Side-chain changes in a nanobody designed against UPF0102 protein MOY_12062

The target is UPF0102 protein MOY_12062: MTNNARTARFRGAAIEQLAAQWLQQHGLILVASNHHVKGGELDLVMMDQDTLVFVEVKHRTTTRYGHPLETVNAQKRQRLIRAASLYIARYAVSSPCRFDILAIVGTPPSLEFHWEKAAFDAY

The starting nanobody, numbered sequentially along its chain, is: EVQLVESGGGLVQPGGSLTLSCAASGFSVSDAINAWYRQAPGKKRELVAYITPSGTTFYMKSVKGRFTISRDNAKNSVYLQMNSLRAEDTAVYYCAAVSLSPIRMYWGQGTLVTVSS

Modelled complex:
């Protein structure tokens, strides 16, 4: 029970590193990872040319429980928007911003990456 | 106020080498993420490499092992050493910087690199 929660957190950090590397190879610059703000955490903050991108990383070993991109519920979206707003204020962000989802399916060495740019609106 | 000025582009044969320079003014290169991008005619602009304030580097797979990004804080300049050049490296190369307070991206005007026999 508690062991599963700690294991999930550890695996999540490794998955976020793979996500960052994959996005970097797809032309994004890593600005911050695992950024904590009051009341939330941002998985990845990336720069896509002139646009600051907040990337939510999702991992599933299989698609049996629905497509990973379909699992970002309204409550999670609201928490992400709040965390991004605090980040924007703290660092005086002056660039356009967007939210992306990177869904990773499977286990090494068989990983599939599904990148949804501009996955939801914050404004 | 912020300026990024590239130099060092030109015509080079396949297998040759070239060093691109980027002179920055209006900010310190040590306080930004400094990057090189390139754009071939009719293609999307693509990231080539970047270096962070801490000195961490990243390279696109197609250039890793052939290109080296570096920074000279005293000259406020960023460099791209390009070795083992191929025809596919032909592009306009852009120096870019991501400021971190405030977060914003700045671009140079570009320098043309042509790799042709």
């Amino acid at each position: 029970m508690t062991n599963n929660a700690r294991t999930a957190r550890f695996r999540g950090a490794a998955i976020e590193q793979l996500a960052a590397q994959w996005l970097q190879q797809h032309g994004l610059i890593l600005v911050a990872s695992n950024h904590h703000v009051k009341g939330g955490e941002l998985d990845l903050v990336m720069m896509d040319q002139d646009t600051l991108v907040f990337v939510e990383v999702k991992h599933r070993t299989t698609t049996r429980y629905g497509h990973p991109l379909e699992t970002v519920n309204a409550q999670k979206r609201q928490r992400l928007i709040r965390a991004a707003s605090l980040y924007i204020a703290r660092y005086a962000v002056s660039s356009p911003c967007r939210f992306d989802i990177l869904a990773i399916v499977g286990t090494p060495p068989s990983l599939e990456f599904h990148w949804e740019k501009a996955a939801f609106d914050a404004y | 106020e912020v300026q990024l000025v590239e130099s060092g582009g030109g015509l080079v044969q396949p297998g040759g080498s070239l060093t691109l320079s980027c002179a920055a003014s209006g900010f310190s290169v040590s306080d930004a993420i400094n990057a090189w991008y390139r754009q071939a005619p009719g293609k999307k602009r693509e990231l080539v490499a970047y270096i962070t304030p801490s000195g961490t580097t990243f390279y696109m797979k197609s250039v890793k092992g052939r290109f080296t990004i570096s920074r000279d804080n005293a000259k406020n300049s960023v460099y791209l050493q390009m070795n083992s050049l191929r025809a596919e490296d032909t592009a306009v190369y852009y120096c870019a910087a991501v400021s971190l307070s405030p977060i914003r991206m700045y671009w140079g005007q570009g320098t043309l690199v042509t790799v042709s026999s």

None of these binders has been made or assayed, and all structures and binding effects are predictions.

The starting nanobody serves as the initial reference. The first design makes the change P102N in CDR3, where the proline rests against target A92. Computed binding is essentially unchanged, and the change is not kept. The nanobody adopts a different pose, with N102 only grazing target A122, so the result says little about the value of the original proline contact.

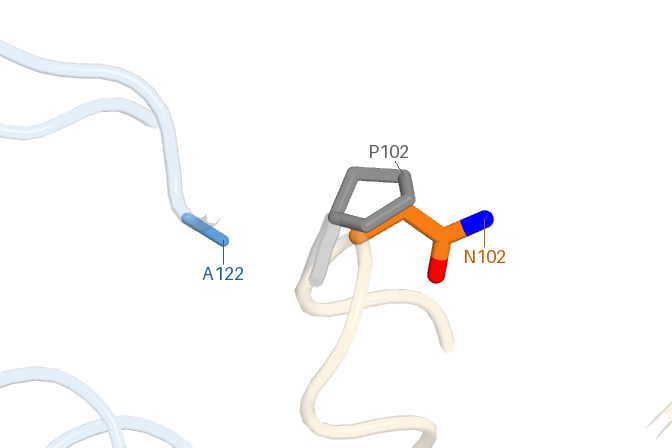
P102N near target A122, with the reference overlaid on the variant's pose, the old side chain in gray, the new one in orange and the target in blue. The close-ups each come from a single predicted structure, whose polar contacts are dashed; the text follows the consensus of the predictions, so the two can differ.

F58I replaces a CDR2 phenylalanine that lies against Q24 and Q25 on a target helix. Computed binding goes down sharply, so F58 stays. The variant cannot be placed on the target with confidence. Isoleucine is also hydrophobic, but it branches close to the backbone and may be the wrong shape to lie along these glutamines.

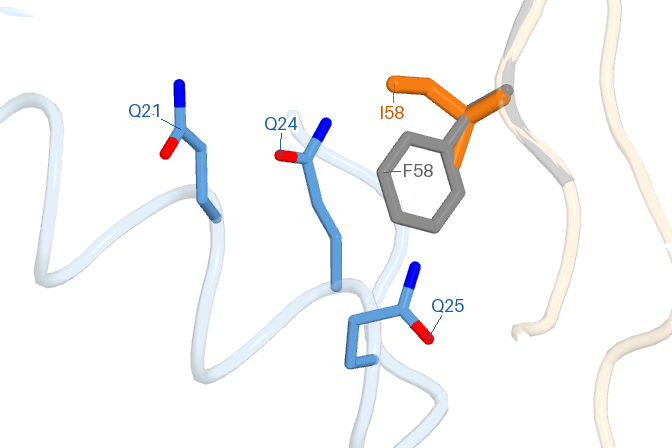
F58I, overlaid on the reference pose beside target Q21, Q24 and Q25.

F58Y adds a hydroxyl to the same ring that meets target Q24 and Q25. This design lowers computed binding and is set aside. Its pose differs from that of the reference, leaving Y58 in marginal contact with target R90. The original site may accommodate a polar group poorly at the tip of this side chain.

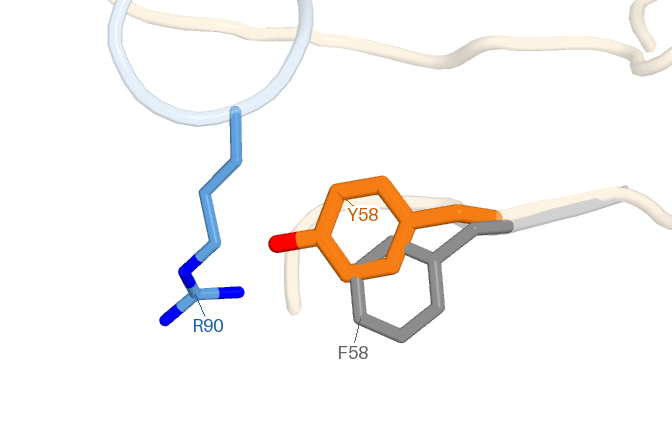
F58Y near target R90, with the reference overlaid on the variant's pose.

In CDR3, M105E puts a carboxylate in place of a methionine that contacts target loop residue Q49. A large fall in computed binding follows, and methionine is retained. No reliable pose emerges. One plausible cause is that glutamate gives up nonpolar packing while bringing a negative charge near target D50.

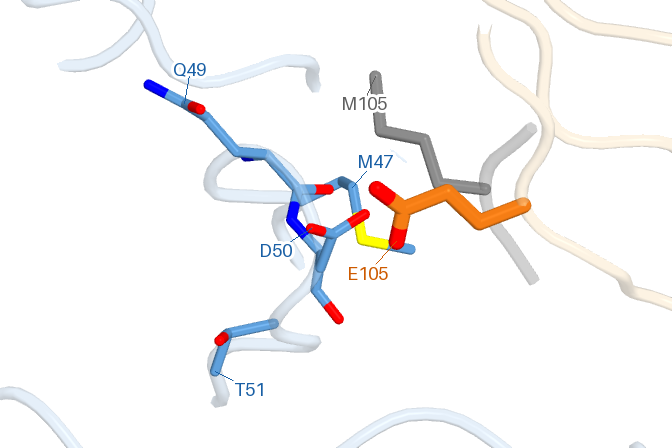
M105E, overlaid on the reference pose beside target M47, Q49, D50 and T51.

V98L lengthens a CDR3 side chain that touches M47 on a target strand. Computed binding goes up substantially, and this design becomes the reference. L98 still meets target M47, and new contacts appear in the nanobody framework: Y37 lies against target Q49, R45 forms a salt bridge with target D50, and M60 reaches target G27. Leucine probably fills the space beside the nonpolar methionine more completely, which may help the framework settle against the target.

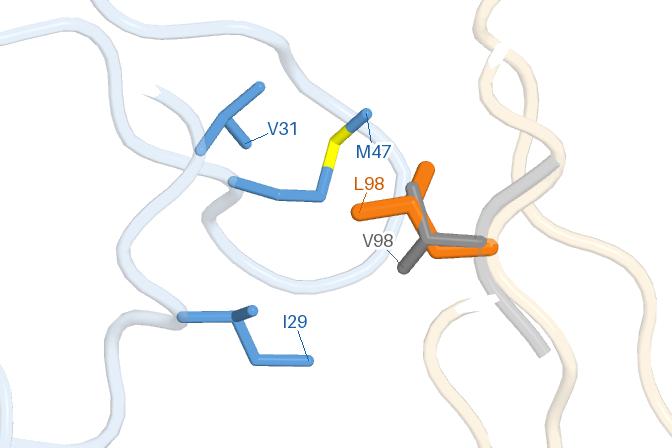
V98L with target I29, V31 and M47.

On the L98 background, A35D alters a CDR1 alanine that only brushes target I29. Computed binding drops steeply, and A35 is kept. The aspartate finds no stable partner and the pose shifts. Binder R45 loses its salt bridge to target D50, M60 leaves target G27, and I103 loses a backbone hydrogen bond to target Y91. A charge next to the hydrophobic target I29 is likely costly, because it would have to shed water without gaining a compensating partner.

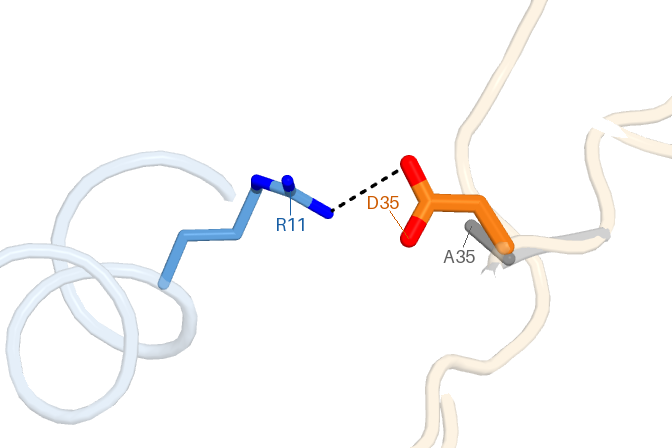
A35D and target R11, with the reference overlaid on the variant's pose.

I33L exchanges a CDR1 isoleucine, which sits against target I29, for its isomer. The result is much lower computed binding, and the reference stands. The modelled pose is uncertain, so no new contacts can be assigned. Since the two residues are alike in size and hydrophobicity, the position of the branch probably matters, either for meeting the target or for supporting the nanobody's own loop.

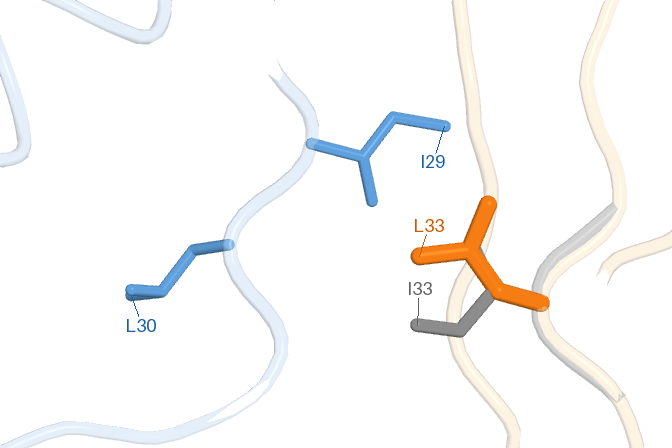
I33L, overlaid on the reference pose beside target I29 and L30.

Y50Q replaces a CDR2 tyrosine that lies against target I29 and hydrogen bonds to target Q24 and the backbone of target L30. Computed binding holds about level, and the reference keeps Y50. Q50 maintains the contact with target I29 but not the hydrogen bonds, and the backbone bond between binder I103 and target S94 also disappears. The tyrosine's hydrogen bonds therefore seem to add little net benefit, perhaps because water can satisfy the same groups.

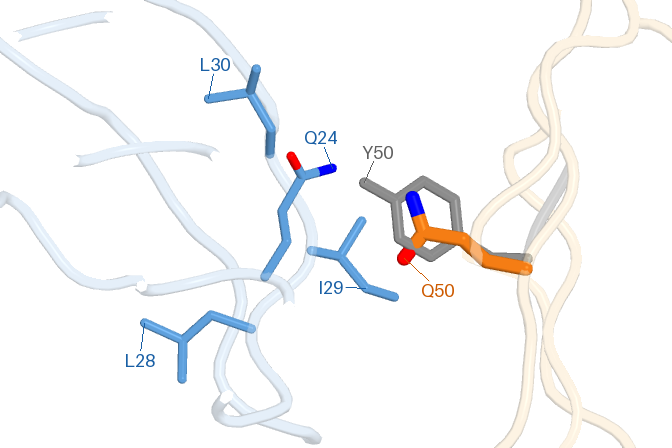
Y50Q with target Q24, L28, I29 and L30.

Y50I places a branched, nonpolar residue where that tyrosine meets target Q24, I29 and L30. Here computed binding goes down markedly, and the change is dropped. The design has no dependable pose. Set beside the glutamine result, this suggests that the position can do without a ring but needs a polar end, or a shape that isoleucine cannot supply.

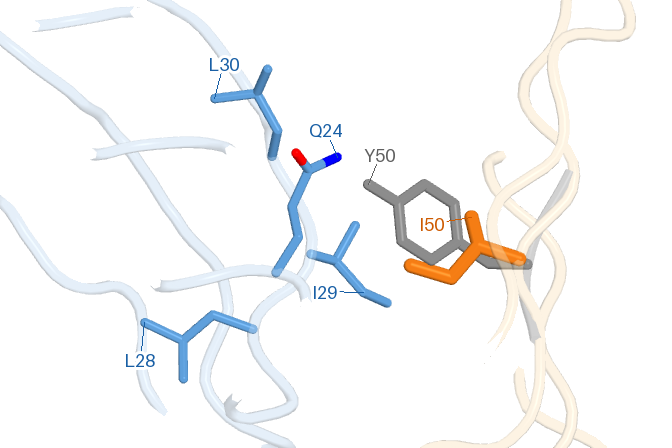
Y50I, overlaid on the reference pose beside target Q24, L28, I29 and L30.

Y59L changes a CDR2 residue whose backbone hydrogen bonds to target Q25. There is no appreciable movement in computed binding, and Y59 remains. L59 makes the same bond, as is reasonable for an interaction that uses the main chain and does not involve the ring.

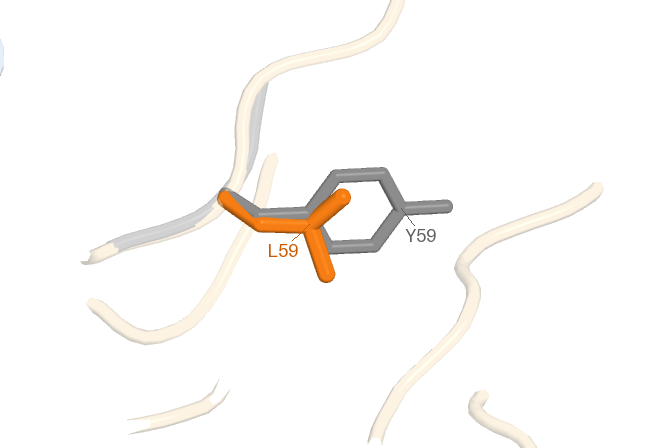
Y59L, with no target residue close enough to be drawn.

Y50M introduces a flexible, unbranched side chain in place of the tyrosine that contacts target Q24, I29 and L30. Computed binding falls far below that of the reference, which is retained. The variant's placement on the target is unresolved. Methionine resembles glutamine in length and flexibility, so branching alone cannot account for the results at this position. A need for a polar end, which tyrosine and glutamine share, fits them better.

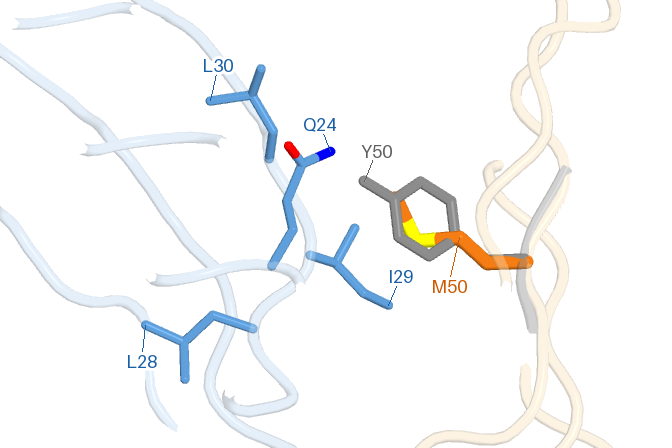
Y50M, overlaid on the reference pose beside target Q24, L28, I29 and L30.

F58Q substitutes a polar amide for the ring that covers target Q24 and Q25. It sends computed binding down sharply and is not carried forward. Q58 still touches target Q24 but no longer lies against target Q25. Although both partners are glutamines, the contact appears to favor a nonpolar surface, possibly one that rests on the carbon portions of their side chains.

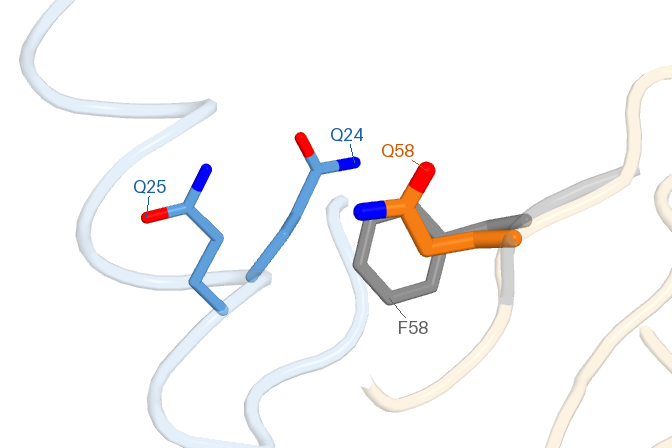
F58Q with target Q24 and Q25.

L100Y enlarges a CDR3 leucine that makes only glancing contact with target V31 and Y91. Computed binding goes down by a wide margin, so leucine stays. Y100 touches the same residues just as lightly, while binder I103 loses its backbone bond to target Y91 and binder M105 parts from target Q49. The bulkier ring may disturb the arrangement of CDR3 without adding useful contact of its own.

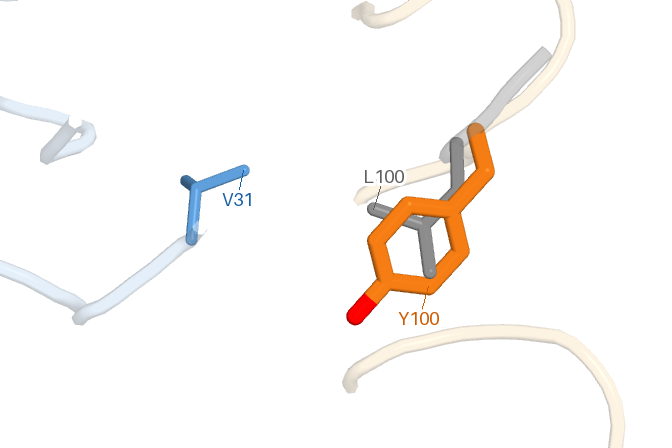
L100Y with target V31.

S101D places a negative charge at the neighboring CDR3 position, where serine just reaches target Y91. Computed binding goes up, and the design, carrying both L98 and D101, becomes the reference. D101 forms a salt bridge with R90 and rests against Y91, both on a target helix. Binder P102 loses contact with target A92, and binder I103 loses its backbone bond to target S94. Pairing the carboxylate with the positively charged arginine apparently outweighs those losses.

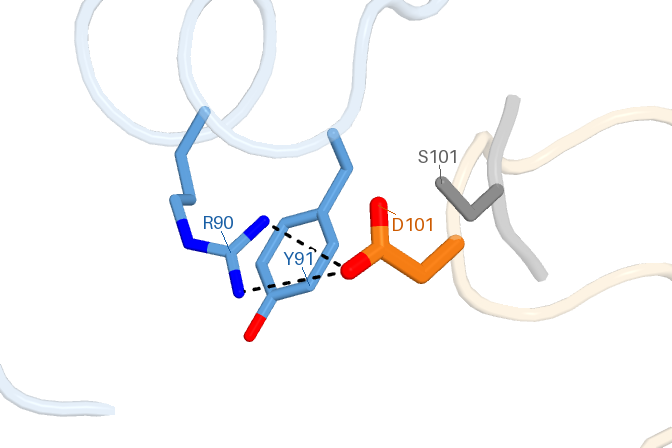
S101D with target R90 and Y91.

From this reference, F58L trades the phenylalanine against target Q24 and Q25 for a smaller aliphatic residue. Computed binding stays about the same, and F58 is retained. L58 contacts target Q24, while binder M60 loses touch with target G27. An aromatic ring thus seems dispensable, at least on this background. Leucine, like phenylalanine, is nonpolar and unbranched at its first side-chain carbon, a combination that isoleucine, tyrosine and glutamine each lack.

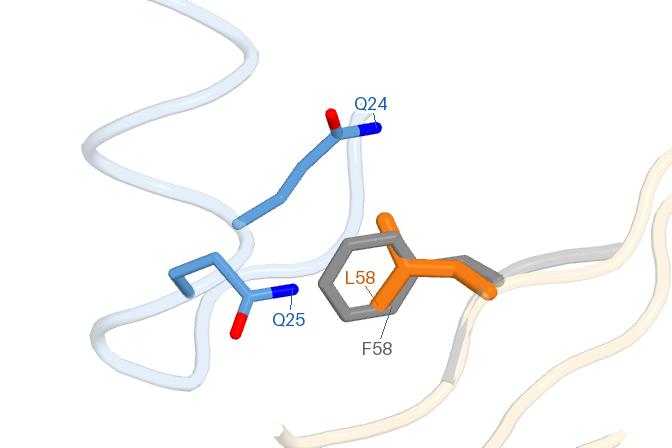
F58L with target Q24 and Q25.

Y59L is also made on the background of L98 and D101, where the tyrosine's backbone still bonds to target Q25. The effect on computed binding is negligible, and the change is not adopted. The bond persists with leucine, again suggesting that this side chain contributes little to the interface.

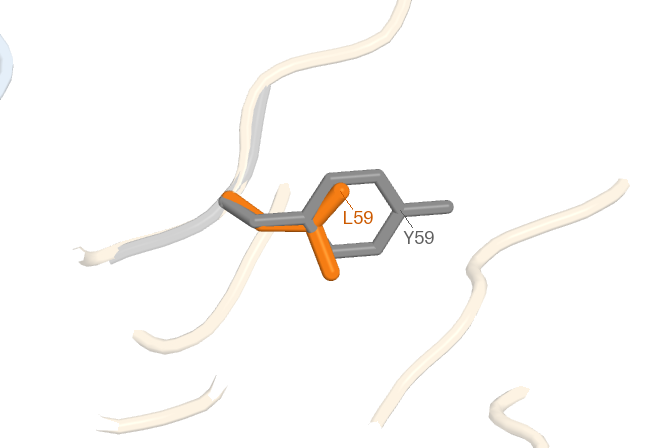
Y59L in the nanobody carrying L98 and D101, with no target residue near enough to show.

The best design overall combines V98L and S101D. Its computed binding is far above that of the starting nanobody, and its interface is predicted with confidence.

Its sequence is: EVQLVESGGGLVQPGGSLTLSCAASGFSVSDAINAWYRQAPGKKRELVAYITPSGTTFYMKSVKGRFTISRDNAKNSVYLQMNSLRAEDTAVYYCAALSLDPIRMYWGQGTLVTVSS

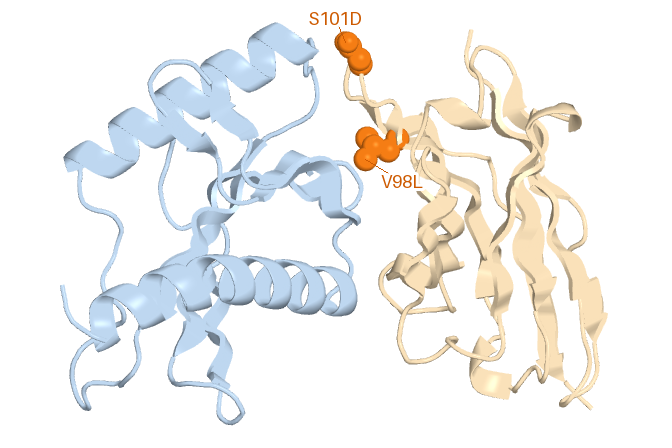
The whole final complex, with the target in pale blue, the nanobody in pale orange and the side chains from V98L and S101D as orange spheres.

The predictions favor a binder that presents closely fitted nonpolar side chains to target strand residues I29 and M47. Binder I33, Y37, L47 and Y50 gather around the first, and L98 meets the second. Shape matters here, with isoleucine preferred to leucine at position 33 and leucine preferred to valine at position 98. Binder position 50 accepts tyrosine or glutamine, both with polar ends, whereas position 58 accepts the nonpolar phenylalanine or leucine against the target helix bearing Q24 and Q25. Binder position 59 acts through its backbone and takes tyrosine or leucine about equally well.

Around this center, the favored design pairs opposite charges, binder D101 with target R90 and binder R45 with target D50. Binder M105 and W107 lie against target Q49, and binder I103 against target Y87, Y91 and V93, although the roles of Y37, R45, L47, I103 and W107 in the nanobody rest on modelled contacts alone. The predictions disfavor acidic residues at binder positions 35 and 105, isoleucine or methionine at 50, polar ends or branching near the backbone at 58, and a bulky tyrosine at 100.